The target is L-rhamnose mutarotase from Sphingomonadaceae, an enzyme that interconverts the α and β forms of L-rhamnose.

Target sequence, possibly one domain of the protein: MREVFMLDLADEALAAAYEDWHRPGRVPAGVLADIVGSGITVMEIYRAGDRLVMITETSGEVPAGDRVASEASAEWEKRMDAFQKPLPGAPPGVKWLRAQPIFDLADHINTKEMP

Starting sequence of the 94-residue minibinder: SVRRIAEAALRRFRLAIEVLDLKSEEGREAFPELIKNEAANFRRALEKEGLSPAEIRRAMRELGEGLLEIIEENRDAFADADEIKEYARRQFSQ

Predicted structure:
């Protein structure tokens, strides 16, 4: 399943440092292992100004067990707190706000009958 | 099904080998932890499917064998593939 999430940088001036933390070799192995272990097969983050967009894909065969965040992931999230600002209207405790899908061209294939 | 759940776990192990630096100190710690968590989660999933203890032991052994093959196919990615294989055997022999 594909999902899209939104988040802001606290300040666009932080963008270079934020991007540097996400370069190959900079993300802790425990964080990468947690991502893979949760069933995520694709994770991409994009920036436009101070706005971040994350796209994820998960396999349909996600493990049914409990997944406890590693110490590495907890430390990573604490570090990321310095860069990130939740969007206005995000529920308390939510950073990456899930975007609602509103249009998919595939839903319109072979729709010959019109109101 | 048990087969689809096991195959998905093996795909996660393959992806982890691709994204982790398994020769680094952090990677050498992270991969065994992933093995431990996958074994525990798989057993729990089989229990929820209602498998008997004997069926669970058999399925655990089969998943473990699949992981051993993956580690061997990627031996040069590990600092000590034999050490990781022995750890995997222990996690899936329960």
């Amino acid at each position: 399943m594909r999902e899209v999430f939104m988040l802001d940088l606290a300040d666009e001036a932080l963008a270079a440092a934020y991007e540097d933390w996400h370069r190959p070799g900079r993300v802790p192995a425990g964080v990468l292992a947690d991502i893979v272990g949760s069933g995520i097969t694709v994770m991409e983050i994009y920036r436009a100004g101070d706005r971040l967009v994350m796209i994820t894909e998960t396999s349909g065969e996600v493990p049914a067990g409990d997944r406890v965040a590693s110490e590495a992931s907890a430390e990573w999230e604490k570090r990321m707190d310095a860069f990130q600002k939740p969007l206005p209207g995000a529920p308390p405790g939510v950073k990456w706000l899930r975007a609602q899908p509103i249009f998919d061209l595939a839903d319109h294939i072979n729709t010959k009958e019109m109101p | 099904s048990v087969r689809r759940i096991a195959e998905a776990a093996l795909r996660r192990f393959r992806l982890a080998i691709e994204v982790l630096d398994l020769k680094s100190e952090e990677g050498r710690e992270a991969f065994p932890e992933l093995i431990k968590n996958e074994a525990a989660n798989f057993r729990r999933a089989l229990e929820k499917e209602g498998l008997s203890p004997a069926e669970i032991r058999r399925a655990m052994r089969e998943l473990g064998e699949g992981l051993l093959e993956i580690i061997e196919e990627n031996r040069d990615a590990f600092a000590d593939a034999d050490e990781i294989k022995e750890y995997a055997r222990r996690q899936f022999s329960q």

The site includes a target helix bearing A29, L32, A33, V36 and G37, and a loop around E61 and P63. The binder meets it with helices 1 and 2 and the loop between them. All structures and binding effects here are computed predictions, not measurements. Each mutant is made from the current lead, the best design so far, and every change is in the binder.

## Mutant 1: R4G/L34R

Binder R4, in helix 1, forms a salt bridge with target E61, while L34, in helix 2, grazes target A33 and G37. Does R4G/L34R damage binding?

Result: It does; predicted binding suffers badly, and no reliable bound arrangement emerges. Glycine removes the salt bridge and arginine brings charge to a nonpolar patch, so either could be responsible. The starting design remains the current lead.

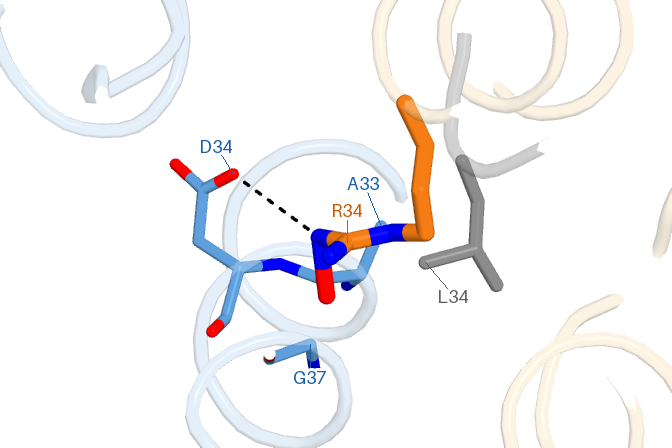
L34R beside target A33, D34 and G37, with the old side chain gray, the new one orange and target residues blue. Dashes in these pictures mark polar contacts in a single prediction; the discussion ignores those that don't recur across predictions.

## Mutant 2: A16L/R44Q

Binder A16, in helix 1, lightly touches target V36, and R44, in helix 2, brushes target G65 and D66. Claim: A16L/R44Q binds better than the current lead. Agree or disagree?

Result: Disagree; it is predicted to bind far worse, with no dependable placement on the target. Leucine may crowd the target helix, but its effect cannot be separated from that of R44Q.

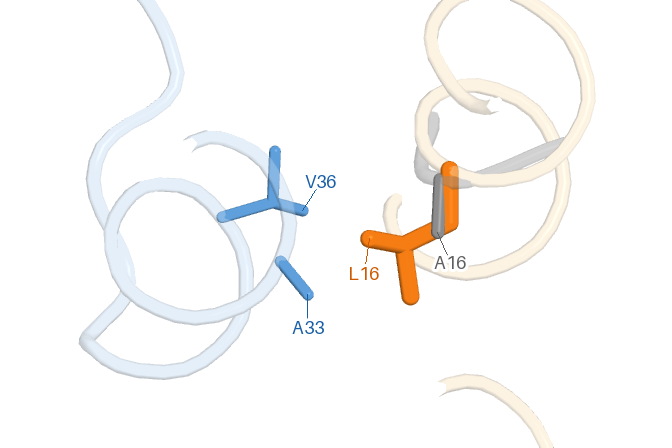
A16L beside target A33 and V36.

## Mutant 3: I5L

Binder I5, in helix 1, only just reaches target E61. Is I5L positive, negative or null for affinity?

Result: Null, by prediction, so it is not kept. Binder L5 and A45 now rest against target P63, while binder R12 loses its contact with that proline. The gains and the loss may offset each other.

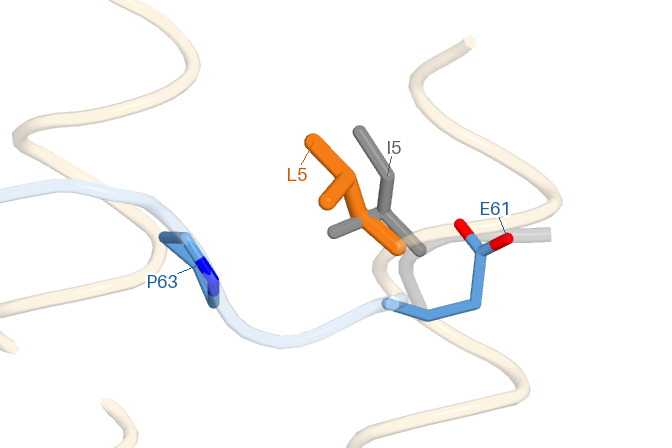
I5L near target E61 and P63.

## Mutant 4: N41L

Binder N41, in helix 2, lies against target P63. Does N41L hurt or help binding?

Result: It helps predicted binding greatly, and this mutant becomes the current lead. L41 keeps the contact with target P63 and adds G65 and R67, while binder I5 and A45 meet P63 in place of binder R12. Leucine probably suits the proline ring and the hydrocarbon part of arginine better than a polar amide, which is costly to bury.

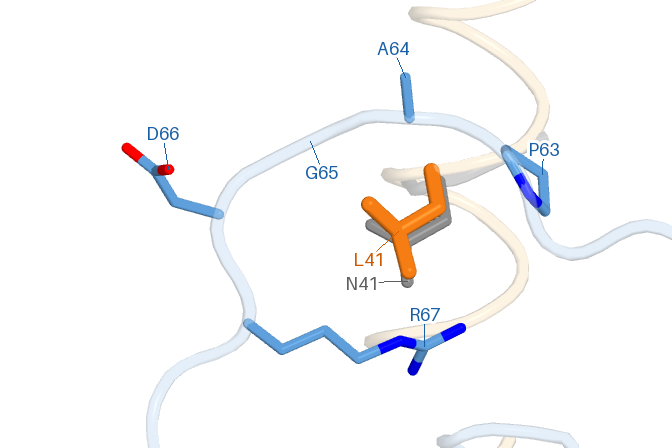
N41L beside the target loop from P63 to R67.

## Mutant 5: E26F

Binder E26, early in helix 2, hydrogen-bonds to the backbone of target A29. A colleague thinks E26F binds more poorly than the current lead. Is that true?

Result: Yes, it is predicted to bind far more poorly, and its position on the target becomes uncertain. Phenylalanine cannot make the hydrogen bond, and its ring may fit badly here.

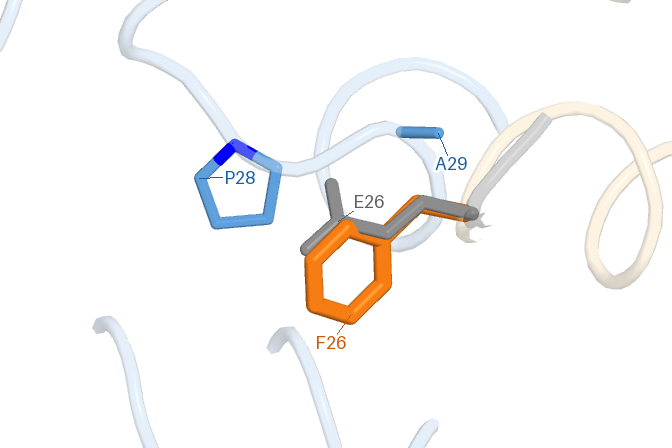
E26F overlaid on the earlier pose, near target P28 and A29.

## Mutant 6: A8L/L41K

Binder A8, in helix 1, sits against target G60 and E61, and binder L41 contacts target P63, G65 and R67. In which direction does A8L/L41K push binding?

Result: Steeply downward in the prediction, which gives no trustworthy complex. Leucine may be too large for position 8, and lysine may be repelled by target R67. Neither change is tested alone.

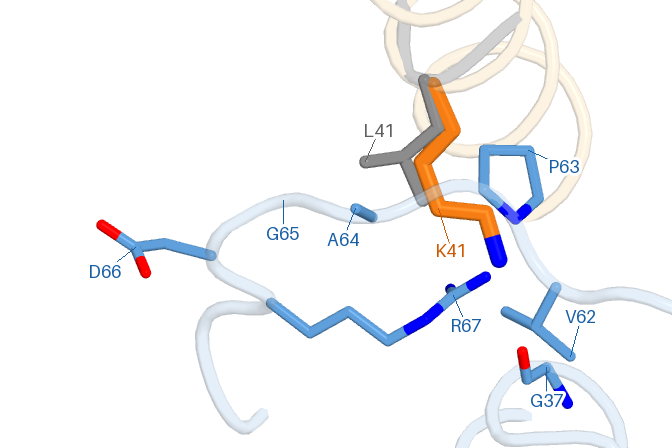
L41K overlaid on the earlier pose, with target G37 and V62 through R67.

## Mutant 7: R12S

Binder R12, in helix 1, lies across target V36, G37 and V62 and hydrogen-bonds to the E61 backbone. It is also near the like charge of target R67. Does R12S damage binding?

Result: It does; modeled binding suffers greatly. S12 touches target V36 and hydrogen-bonds to its backbone. Binder S1 and R11 gain hydrogen bonds to target E61 and S59, respectively, while binder A8 leaves E61. Arginine's reach from the target helix to the loop apparently outweighs both these gains and any relief from repulsion.

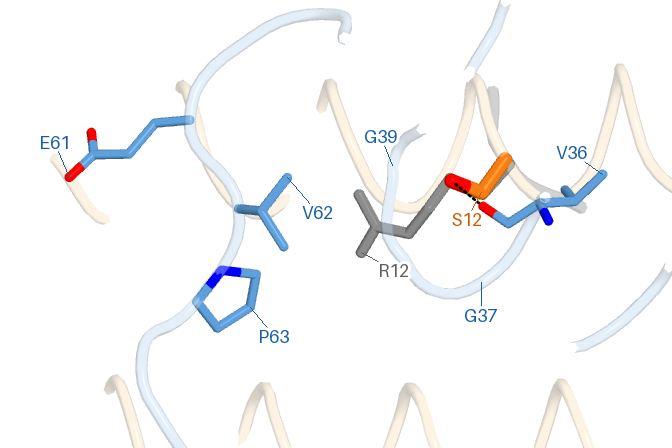
R12S among target V36, G37, G39 and E61 through P63.

## Mutant 8: L15V

Binder L15, in helix 1, presses against target V36. Claim: L15V binds better than the current lead. Agree or disagree?

Result: Disagree; predicted binding is far worse, with no convincing bound position. Valine is still hydrophobic, but it is shorter and less favorable in a helix, so it probably cannot reproduce leucine's fit.

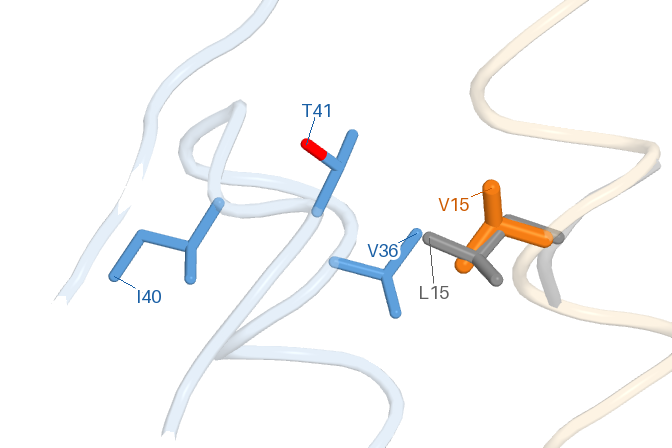
L15V near target V36, I40 and T41.

## Mutant 9: E38T

Binder E38, in helix 2, makes only glancing contact with target G37 and R67. Is E38T positive, negative or null for affinity?

Result: Strongly negative, by prediction, and the binder cannot be placed reliably. Such faint contacts do not explain the loss. Glutamate may attract target R67 at a distance, or β-branched threonine may unsettle the helix.

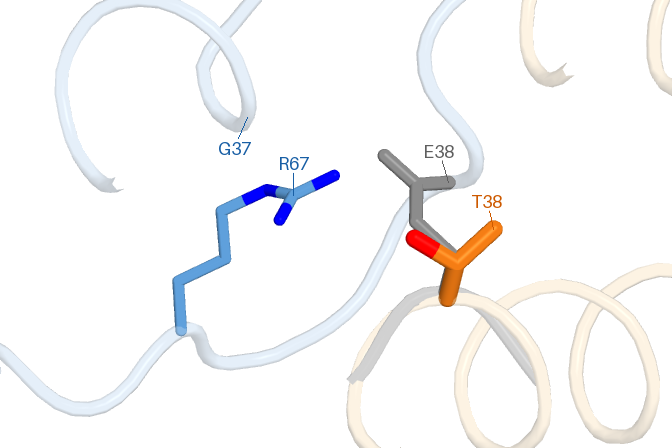
E38T overlaid on the earlier pose, near target G37 and R67.

## Mutant 10: L15S/G27M

Binder L15 contacts target V36, and G27, in helix 2, skims target A29. Does L15S/G27M hurt or help binding?

Result: It hurts predicted binding severely, leaving no well-defined complex. Serine gives up nonpolar surface where even valine falls short, although the added bulk of methionine may also contribute.

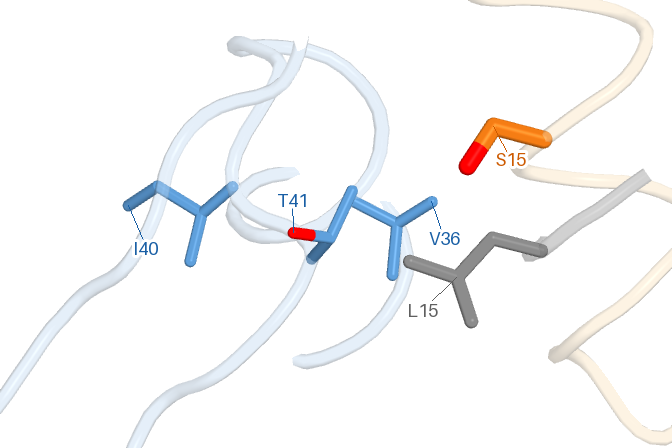
L15S near target V36, I40 and T41.

## Mutant 11: L41F

Binder L41 rests on target P63, G65 and R67. A colleague expects L41F to bind more poorly than the current lead. Is that so?

Result: Yes, computed binding is weaker. F41 contacts target V62, P63 and R67, and binder K48 gains a salt bridge with target D66, but binder I5 and A45 lose touch with P63. The larger ring seems to disturb the packing around that proline, so leucine stays.

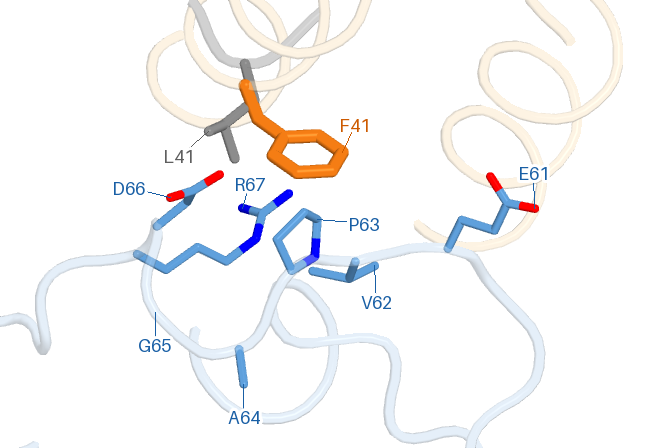
L41F beside the target loop from E61 to R67.

## Mutant 12: V19A

Binder V19, late in helix 1, brushes target L32 and V36. In which direction does V19A push binding?

Result: Far downward in the prediction, with no clear bound arrangement. The light contacts alone do not account for this. Valine may complete the hydrophobic patch between binder L15 and L20, or support the binder's own fold.

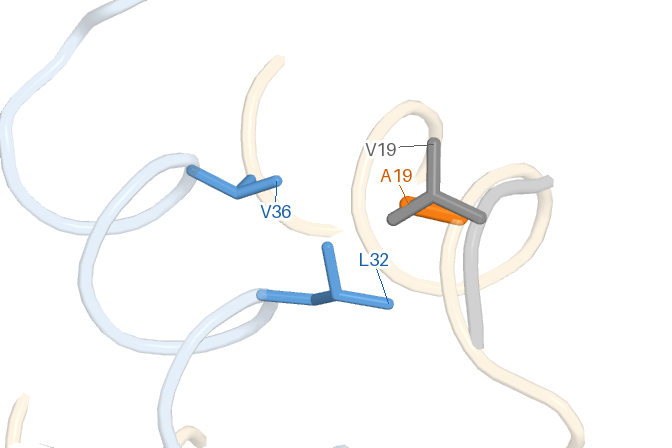
V19A overlaid on the earlier pose, near target L32 and V36.

## Mutant 13: E26H/L41I

Binder E26 hydrogen-bonds to the target A29 backbone, and binder L41 meets target P63, G65 and R67. Does E26H/L41I damage binding?

Result: It does; expected binding falls sharply, and the modeled complex is unreliable. Histidine may miss the hydrogen bond, and isoleucine's branching may fit the loop poorly. The share of each is unknown.

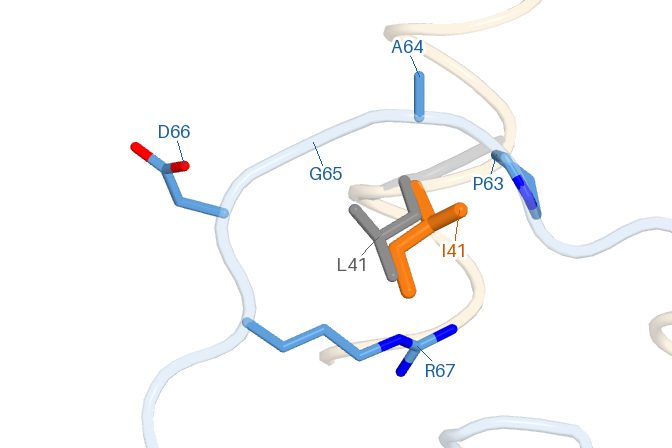
L41I overlaid on the earlier pose, beside target P63 through R67.

## Mutant 14: R4A/V19F

In the current lead, binder R4 only grazes target E61, and binder V19 lightly touches target L32 and V36. Claim: R4A/V19F is the better binder. Agree or disagree?

Result: Disagree; it is predicted to bind far worse and has no dependable placement. Phenylalanine may overfill position 19, though losing the positive charge near target E61 could also matter.

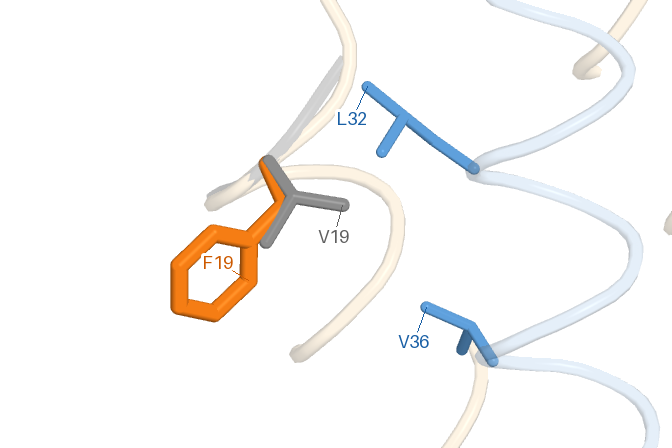
V19F overlaid on the earlier pose, near target L32 and V36.

## Mutant 15: I5L/K48R

Binder I5 now lies against target E61 and P63, while K48, in helix 2, just reaches target A64. Is I5L/K48R positive, negative or null for affinity?

Result: Positive, by prediction, and both changes join N41L in the current lead. L5 contacts target P63, which binder A45 no longer does. R48 rests on target A64 and hydrogen-bonds to its backbone. Arginine's longer reach is a plausible cause, since I5L alone is neutral in the starting design, but neither change is isolated in this background.

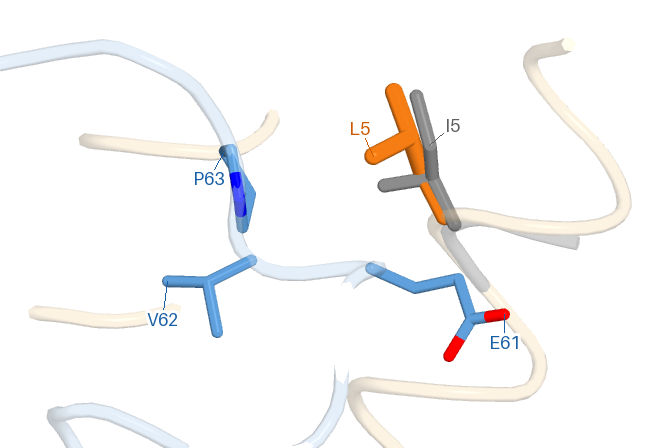
I5L beside target E61, V62 and P63.

## Mutant 16: R4N

Binder R4 forms a salt bridge with target E61 in the current lead. Does R4N hurt or help binding?

Result: Neither; predicted binding is about the same, and R4 stays. N4 still touches target E61, which suggests that the salt bridge adds little, as is common for charge pairs exposed to water.

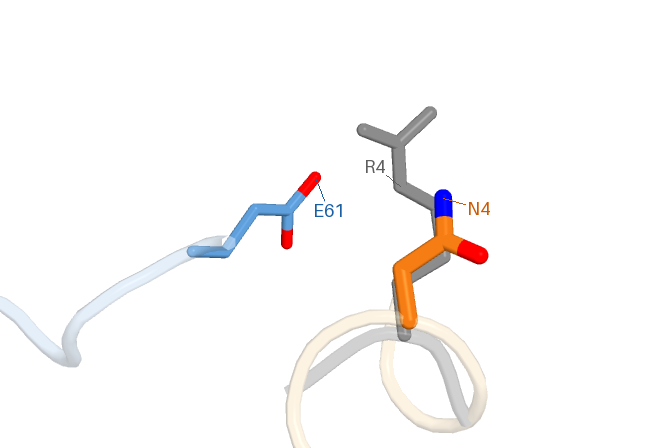
R4N beside target E61.

## Mutant 17: P32R

Binder P32, in helix 2, has no consistent contact with the target. A colleague thinks P32R binds more poorly than the current lead. Is that true?

Result: No, it is predicted to bind more strongly and becomes the current lead. R32 has no consistent target contact either, but binder E26 gains packing against target A29. The benefit is probably indirect: replacing proline restores a backbone hydrogen-bond donor and may steady helix 2.

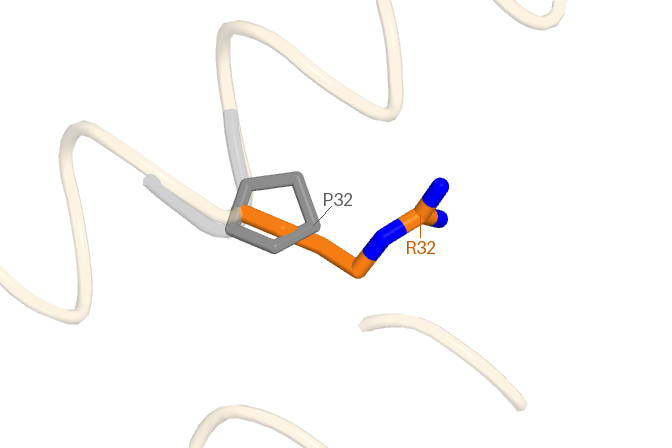
P32R, with no target residue close enough to be drawn.

## Mutant 18: L5N/A16W

Binder L5 contacts target E61 and P63, and binder A16 skims target V36. In which direction does L5N/A16W push binding?

Result: Sharply downward in the prediction, with no credible bound position. Asparagine puts a polar group beside the proline, and tryptophan may collide with the target helix. Either could explain the drop.

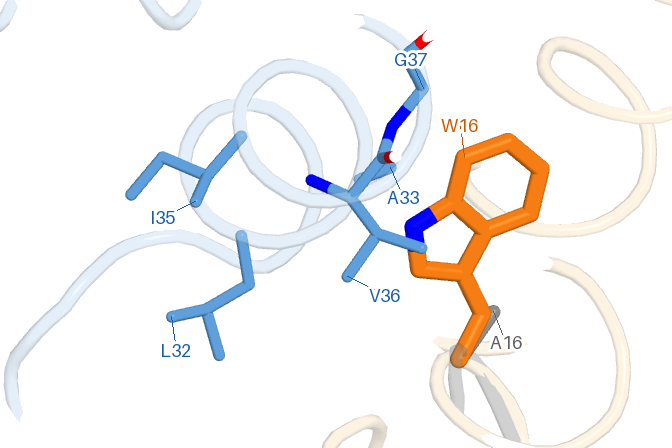
A16W overlaid on the earlier pose, near target L32, A33 and I35 through G37.

## What the target wants

The best design overall is mutant 17, which carries I5L/P32R/N41L/K48R. It is predicted to bind far better than the starting design, with a confidently modeled interface.

Final sequence: SVRRLAEAALRRFRLAIEVLDLKSEEGREAFRELIKNEAALFRRALEREGLSPAEIRRAMRELGEGLLEIIEENRDAFADADEIKEYARRQFSQ

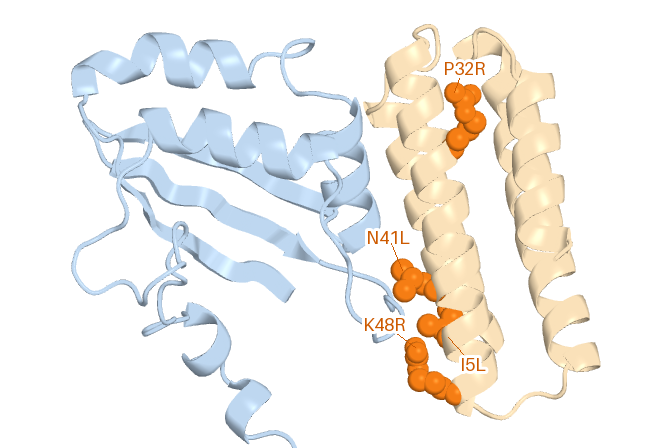
The whole final complex, with the target pale blue, the binder pale orange and side chains that differ from the start as orange spheres.

At the target loop, the predictions favor medium-sized nonpolar side chains around P63. Leucine at binder position 41 gives the largest gain, and either leucine or isoleucine serves at position 5. Binder A8 fits against target G60 and E61, and arginine at binder position 48 reaches the target A64 backbone.

At the target helix, they favor a long arginine at binder position 12, linking target V36 and G37 to the E61 backbone, and leucine at 15 against target V36. Binder L20 and A30, neither of them varied, cover target A29, while binder E26 hydrogen-bonds to its backbone. Binder V19 and E38 are worth keeping despite their light contacts. Binder position 32 does better with arginine than proline, and position 4 tolerates asparagine.

The predictions argue against shortening binder residues 12, 15, 19 or 38, and against phenylalanine at 26 or 41. Extra bulk at 8, 16, 19 or 27, positive charge at 34 or 41, isoleucine at 41 and asparagine at 5 also look risky, although that evidence comes only from paired changes.